# Fitting a nanobody to a winged helix-turn-helix domain

The target is a winged helix-turn-helix domain-containing protein from a candidate division Zixibacteria bacterium, and the sequence used here may be a single domain of it.

Target sequence: MREKIGATAGKIWDTLNDGERVSVSRLPKMVEEKDVIVYQSLGWLAREGKVEYHRKGNGTAVSLVK

Starting nanobody: QVQLVESGGGLVQAGDSLRLSCAASGLTFSPYIMGWFRQAPGREREFVASIDDEDDPSYGTDSVKGRFAISRDNAKNTMYLQMNSLKPEDTAVYYCAAREIGRYSSGYKYWGQGTQVTVSS

Structure prediction before any mutation:
């Protein structure tokens, strides 16, 4: 579990590296991982101050903190 | 293999609108995320907007959101960026780009040559 969360956090980082604001709901498909693992990995990145969230209609988008 | 070609750039005045097009060959848009990036002289390339394989758009800064609208026509393998209420700070070379879903190490793999947008006051 912990190792999978770390690996998935790396994939999320790569997905966001071009500066794209990506819908949180799309991340599981983009990194090819289960929703629960992606959200845990995103939480880890957020706790470390690595991502920021943006309101997007009825949902949320995420990007890397510069 | 994959080729992306931008068009629709030009010189306009502040407050004007432009519509950029990106025509693709060698891929179908369906399994790709398509994006627009821009780069002004002396600045880093900046994310403008993207649209995924389910036609869900995402926009970069709040200053772009509400003024720009991305769309795509999968039947024509063409993506568009409608740019309204243009400002001088929108002056840049605009690049069309594509990425595969699940390609985490490379980000956007395919890039066009760019089209110049210049907004005068």
């Amino acid at each position: 579990m912990r190792e999978k969360i770390g690996a998935t956090a790396g994939k999320i980082w790569d997905t966001l590296n071009d500066g794209e604001r990506v819908s949180v709901s799309r991340l599981p498909k983009m990194v090819e991982e289960k929703d629960v693992i992606v959200y845990q990995s995103l939480g880890w990145l957020a706790r470390e101050g690595k991502v920021e969230y943006h309101r997007k209609g009825n949902g949320t988008a995420v990007s890397l903190v510069k | 293999q994959v080729q992306l070609v931008e068009s629709g750039g030009g010189l306009v005045q502040a407050g004007d609108s432009l519509r950029l097009s990106c025509a693709a060959s060698g891929l179908t848009f369906s399994p790709y995320i398509m994006g627009w990036f821009r780069q002004a002289p002396g600045r880093e390339r900046e994310f403008v907007a993207s649209i995924d394989d389910e036609d869900d758009p995402s926009y970069g800064t709040d200053s772009v959101k509400g003024r720009f609208a991305i769309s795509r026509d999968n039947a024509k393998n063409t993506m568009y960026l409608q740019m309204n209420s243009l400002k001088p700070e929108d002056t840049a070379v605009y690049y069309c780009a594509a990425r595969e879903i699940g390609r985490y190490s490379s980000g956007y793999k395919y890039w066009g040559q760019g089209t110049q947008v210049t907004v005068s006051s």

The site on the target includes a loop running from Asp18 to Ser23, the helical residues Asp14, Thr15, Arg26, Lys29 and Met30, the loop residue Glu32, and the strand residues Lys56 and Ala61. Numbering is sequential along each chain and follows no antibody scheme.

Every structure and binding outcome here is computed rather than measured. All mutations are in the nanobody, and each mutant is built on, and compared with, the best design so far.

## CDR1 and CDR2 near target Met30 and Lys56

The first mutant carries p.Ile33Ser in CDR1, where isoleucine rests against target Met30. It comes out ahead in the prediction, and the mutation is kept. Serine only grazes Met30, so the contacts do not explain the gain, although a smaller side chain may let neighbouring loops settle more easily.

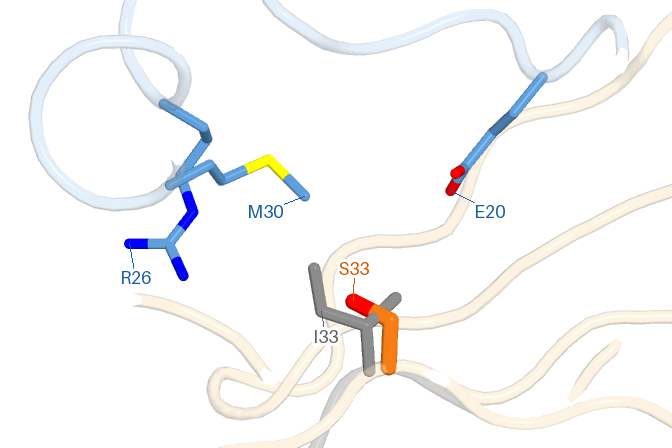
The p.Ile33Ser mutation, with the old side chain in gray, the new one in orange, and target Glu20, Arg26 and Met30 in blue. Only one of the repeated predictions is pictured each time, with dashes for its possible hydrogen bonds; some don't hold up in repeat predictions, and the text doesn't count them.

In CDR2, p.Pro57Thr and p.Ser58Asn come together. The backbone of Pro57 hydrogen-bonds to target Lys56, and Ser58 to the backbone of target Arg21. The modelled interaction gets stronger, and both mutations are carried forward.

Thr57 keeps the backbone bond, while Asn58 lies against target Arg21, Val22 and Lys56 and hydrogen-bonds to Ser23 and Lys56. Elsewhere, binder Glu54 gains a salt bridge to target Lys29, and binder Ser50 lets go of target Glu20. The longer reach of asparagine's amide plausibly helps, but neither mutation is tested alone.

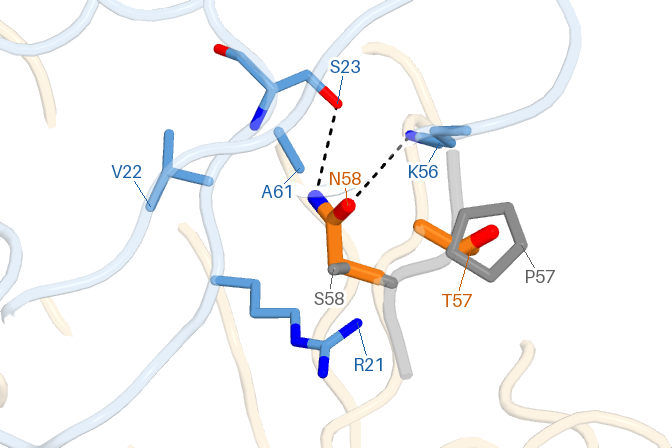
The p.Pro57Thr and p.Ser58Asn mutations with target Arg21, Val22, Ser23, Lys56 and Ala61.

## CDR2 and CDR3 along the target helices

The next mutant combines p.Asp52Val in CDR2 with p.Ser105Asp in CDR3. Asp52 forms a salt bridge with target Arg26, while Ser105 just brushes target Thr15. The pair is predicted to be harmful and is dropped.

Val52 still touches Arg26 but cannot pair with its charge, and Asp105 finds no lasting partner. Binder Asp53 loses its bridge to target Lys29, and Glu54 its bridge to Arg26. New contacts from binder Asp56 to Arg26, and from binder Tyr104 to target Val31 and Glu32, apparently fail to compensate.

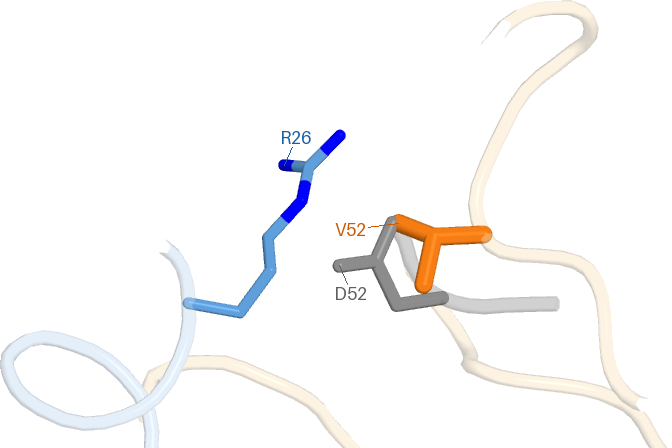
The p.Asp52Val mutation beside target Arg26.

On its own, p.Ser105Trp replaces that same serine near target Thr15. It is predicted to be harmless but no better, so serine stays. Tryptophan spreads across target Lys11, Val31 and Glu32, which suggests that covering more surface here adds little.

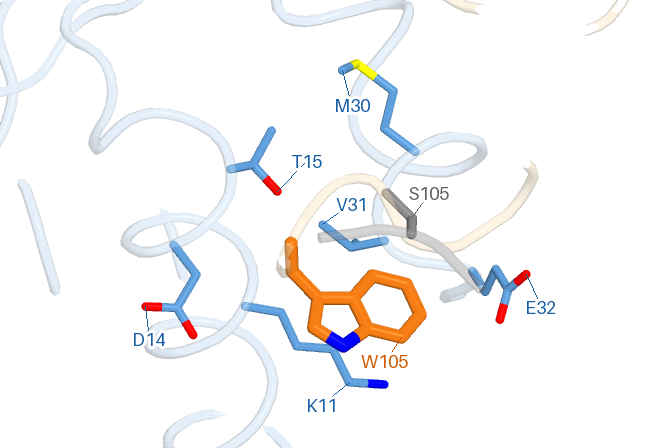
The p.Ser105Trp mutation, with the old binder laid onto the new pose, and target Lys11, Asp14, Thr15, Met30, Val31 and Glu32.

The CDR2 mutations p.Asp53Gly and p.Glu54Pro replace acids that each form salt bridges with target Arg26 and Lys29. This mutant comes out far behind in the prediction and is discarded. The model cannot place it reliably, so its contacts are unknown. Loss of charge opposite a basic helix is a likely cause, though flexible glycine and rigid proline could also reshape the loop.

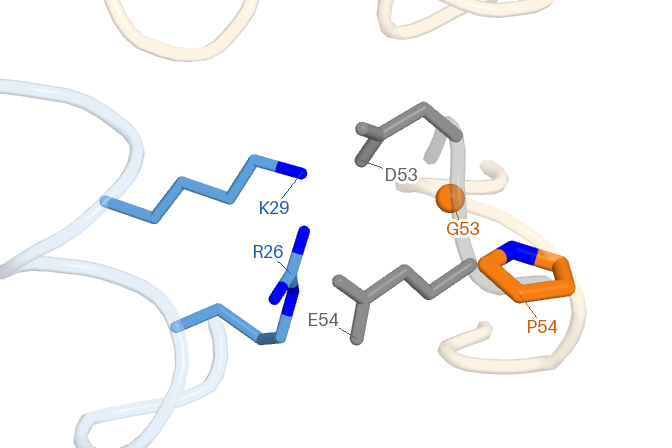
The p.Asp53Gly and p.Glu54Pro mutant laid onto the earlier design's pose, with target Arg26 and Lys29.

Next, p.Tyr59His in CDR2 accompanies p.Arg103Tyr in CDR3. The old residues make only glancing contact, with target Arg21 and Glu32 respectively. The modelled interaction gets weaker, and neither mutation is kept. His59 still skims Arg21, and Tyr103 skims target Met30. Such faint contacts do not account for the loss.

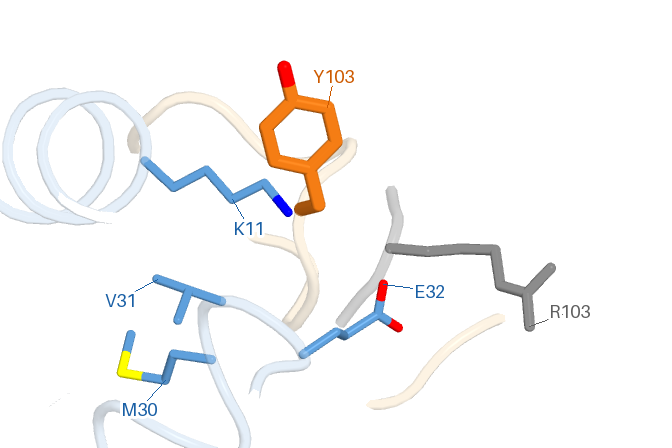
The p.Arg103Tyr mutation with target Lys11, Met30, Val31 and Glu32.

## Polar contacts around target Ser23 and Glu20

Another mutant pairs p.Asn58Val with p.Arg103Tyr. Asn58 hydrogen-bonds to target Ser23 and Lys56, whereas Arg103 hardly reaches target Glu32. The combination is predicted to be very harmful and is set aside, with no dependable bound arrangement. Valine cannot make the amide's hydrogen bonds, which may explain why this mutant fares worse than the previous one containing Tyr103.

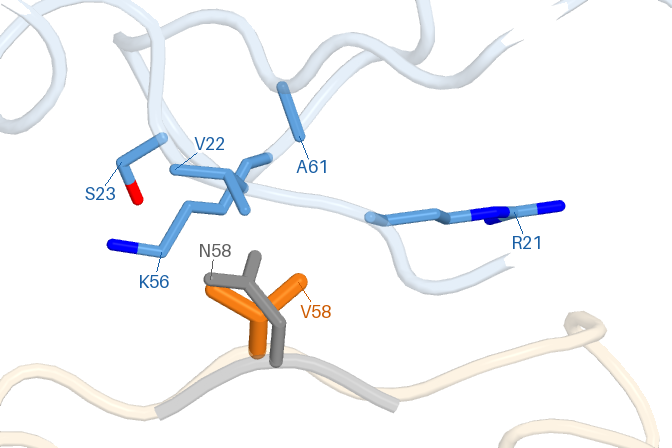
The p.Asn58Val mutation with target Arg21, Val22, Ser23, Lys56 and Ala61.

The mutations p.Asp56Thr and p.Gly102Asp alter CDR2 and CDR3. Binder Asp56 bridges to target Lys56, hydrogen-bonds to Ser23 and leans on Arg26, while binder Gly102 lies at the fringe of target Lys29, Met30 and Glu32. The modelled interaction gets much weaker, and both are rejected. No trustworthy complex emerges. Threonine gives up the charge facing Lys56, and Asp102 might crowd the target or repel its Glu32, so either could be responsible.

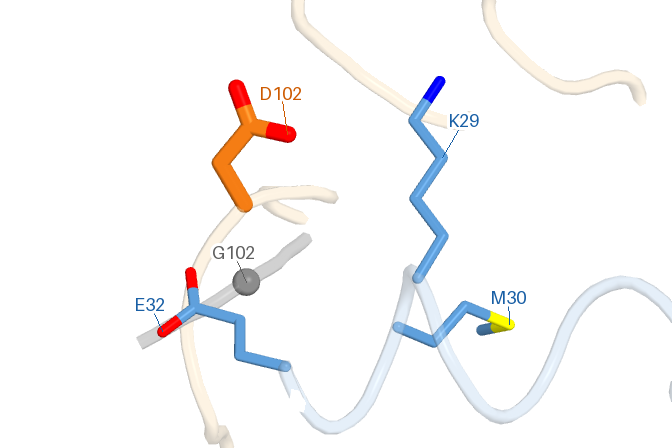
The p.Gly102Asp mutation with target Lys29, Met30 and Glu32.

Then p.Asn58Gln is combined with p.Arg99Tyr. Asn58 bonds to target Ser23 and Lys56. In CDR3, Arg99 forms a salt bridge with target Glu20, hydrogen-bonds to the Thr15 backbone and touches Met30. The mutant falls far behind in the prediction and is not kept. Its position on the target is uncertain. Glutamine's extra methylene may misplace the amide, and tyrosine lacks arginine's charge.

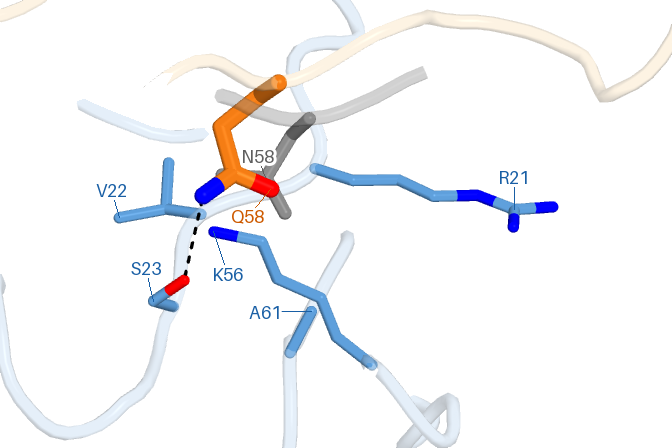
The p.Asn58Gln mutation with target Arg21, Val22, Ser23, Lys56 and Ala61.

The following mutant joins p.Arg99Tyr to p.Arg103Lys, changing both the arginine paired with target Glu20 and the one close to target Glu32. It is predicted to be harmful, so both arginines remain. Tyr99 retains contact only with target Met30, while Lys103 brushes Glu32 as before. The lost links to target Glu20 and Thr15 are the likelier cause. Because this setback is smaller than the preceding one, Gln58 probably added damage of its own there.

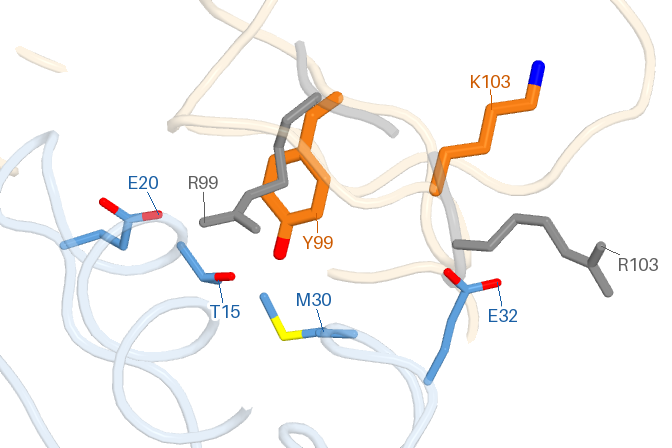
The p.Arg99Tyr and p.Arg103Lys mutations with target Thr15, Glu20, Met30 and Glu32.

## CDR3 beside target Asp18

Within CDR3, p.Ser105Gly comes with p.Tyr108Arg. Ser105 lightly touches target Thr15, and Tyr108 sits against target Asp18 and Glu20, with a backbone hydrogen bond to Asp18. The pair is predicted to be helpful, and this mutant becomes the best design so far.

Neither new residue holds a stable contact with the target. Instead, binder Lys109 gains a salt bridge to Asp18, and framework Phe37 meets Glu20. Binder Arg99 shifts its hydrogen bond from the backbone of target Thr15 to that of Asp14 and leaves Met30. The benefit therefore seems indirect, perhaps a repositioning of CDR3, and cannot be assigned to either mutation alone.

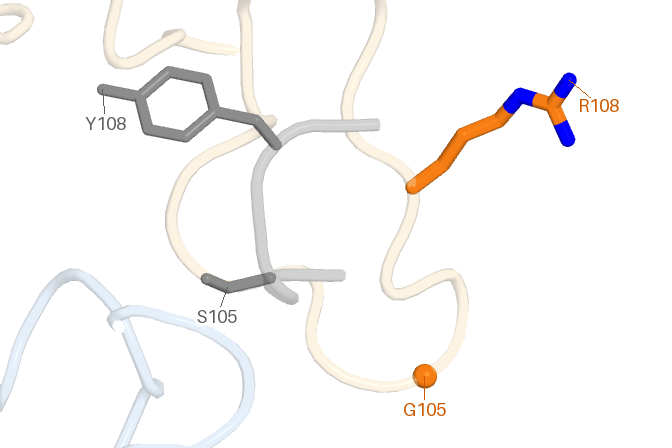
The p.Ser105Gly and p.Tyr108Arg mutations, with the old binder laid onto the new pose and no target residue close enough to draw.

## Around target Arg21, Arg26 and Glu32

In CDR2, p.Ser50Asn replaces a serine that now only grazes target Arg21. The mutant comes out about level in the prediction and is not adopted. Asn50 hydrogen-bonds to the Arg21 backbone, as does binder Asn58, which gives up its bond to target Ser23. The gains and the loss may cancel.

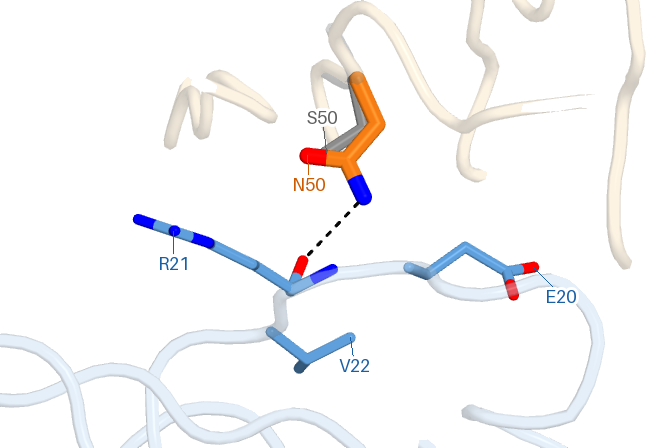
The p.Ser50Asn mutation with target Glu20, Arg21 and Val22.

The CDR3 mutation p.Tyr104Gln changes a residue with no persistent target contact in the best design so far. The modelled interaction stays about the same, and tyrosine is retained. Gln104 makes a backbone hydrogen bond with target Glu32, apparently of little net value.

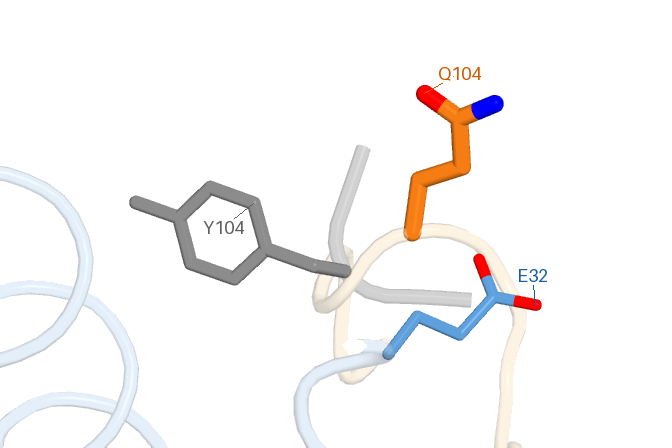
The p.Tyr104Gln mutation, with the old binder laid onto the new pose, and target Glu32.

With p.Asp56Ser, the only change is to the CDR2 aspartate that engages target Ser23, Arg26 and Lys56. The mutant comes out behind in the prediction, so aspartate stays. Serine hydrogen-bonds to Lys56 but loses the salt bridge and the other contacts. This suggests that the carboxylate matters, in keeping with the earlier mutant containing Thr56.

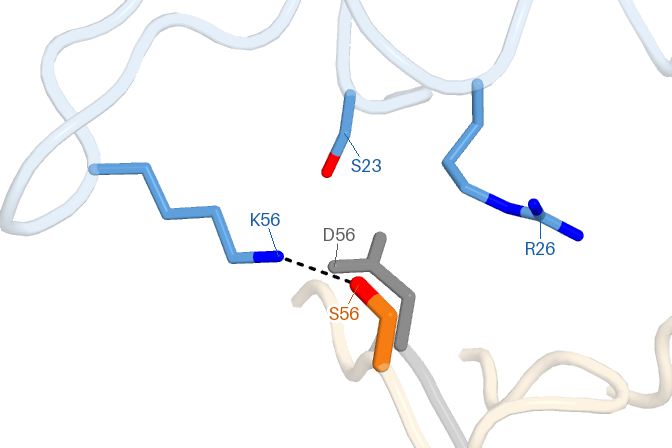
The p.Asp56Ser mutation with target Ser23, Arg26 and Lys56.

Also in CDR2, p.Asp52Asn is paired with p.Tyr59Ser. Asp52 bridges to target Arg26, and Tyr59 skims target Arg21. The modelled interaction gets much weaker, and the pair is dropped.

Asn52 scarcely reaches Arg26, and Ser59 remains marginal. Binder Glu54 and Asp56 no longer rest against Arg26, and Glu54 loses its bridge to target Lys29, although binder Tyr32 now meets target Arg26 and Met30. Removing the charge probably unsettles the acidic cluster, as it may have with Val52. However, both mutants that replace Tyr59 also lose ground, so a supporting role for that ring remains possible.

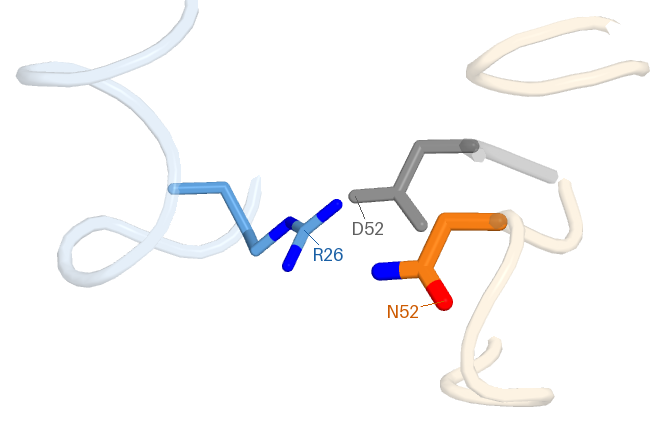
The p.Asp52Asn mutation beside target Arg26.

Two familiar mutations, p.Ser50Asn and p.Arg103Lys, now appear together. Ser50 is in slight contact with target Arg21, and Arg103 has no regular partner. They are predicted to be harmless but bring no gain, and neither is kept. Binder Asn50 and Asn58 again bond to the Arg21 backbone at the expense of target Ser23, while Lys103 brushes target Glu32. Lysine thus seems an acceptable stand-in at position 103.

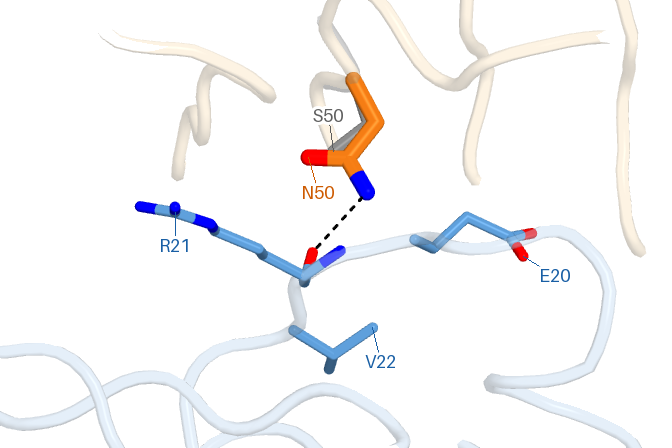
The p.Ser50Asn mutation in this double mutant, with target Glu20, Arg21 and Val22.

The mutant with p.Phe29Asp in CDR1 and p.Tyr104Gln in CDR3 alters residues that lack steady target contacts. It comes out roughly even in the prediction and is not adopted. Asp29 finds no partner, Gln104 grazes target Lys11 and Glu32, and binder Ser106 settles against target Asp14. Both mutated positions appear peripheral.

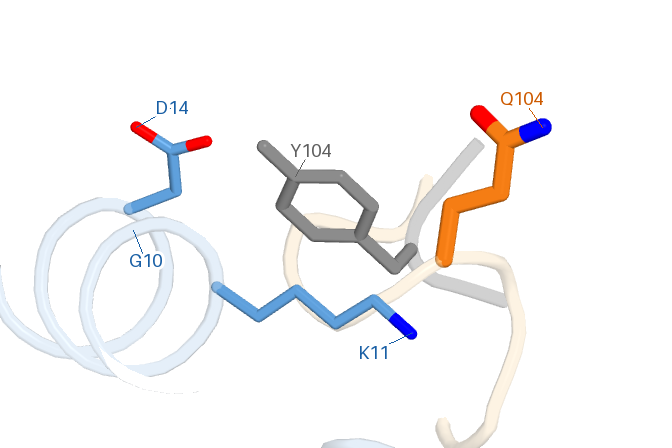
The p.Tyr104Gln mutation with target Gly10, Lys11 and Asp14.

## The interface as a whole

The best design overall carries p.Ile33Ser, p.Pro57Thr, p.Ser58Asn, p.Ser105Gly and p.Tyr108Arg. It comes out far ahead of the starting nanobody in the prediction, and its interface is modelled with moderate confidence.

Final nanobody: QVQLVESGGGLVQAGDSLRLSCAASGLTFSPYSMGWFRQAPGREREFVASIDDEDDTNYGTDSVKGRFAISRDNAKNTMYLQMNSLKPEDTAVYYCAAREIGRYGSGRKYWGQGTQVTVSS

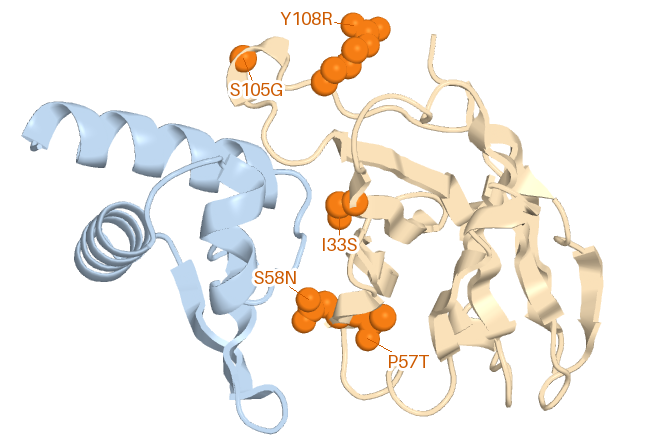
The final complex, with the target in pale blue, the binder in pale orange and the side chains that differ from the start as orange spheres.

The predictions favor a binder that matches both charged regions of this site. Acidic side chains at binder positions 52, 53, 54 and 56 face target Arg26, Lys29 and Lys56, while the binder's basic Arg99 and Lys109 face the acidic patch of target Asp18 and Glu20. Asparagine at binder position 58 supplies hydrogen bonds to target Ser23 and Lys56, supported by backbone bonds from binder Thr57 and Gly60. The framework aromatics Phe37, Phe47 and Trp111 cover the target loop from Asp18 to Arg21.

The predictions also prefer serine to isoleucine at binder position 33, and they favor Gly105 with Arg108 as a pair. They argue against neutralizing the CDR2 acids or replacing Asn58 or Arg99, and suggest caution with Tyr59, although among these only position 56 is tested alone. Extra contacts from binder positions 50, 104 and 105 bring no predicted gain, so preserving the charge pairs appears more valuable than enlarging the interface.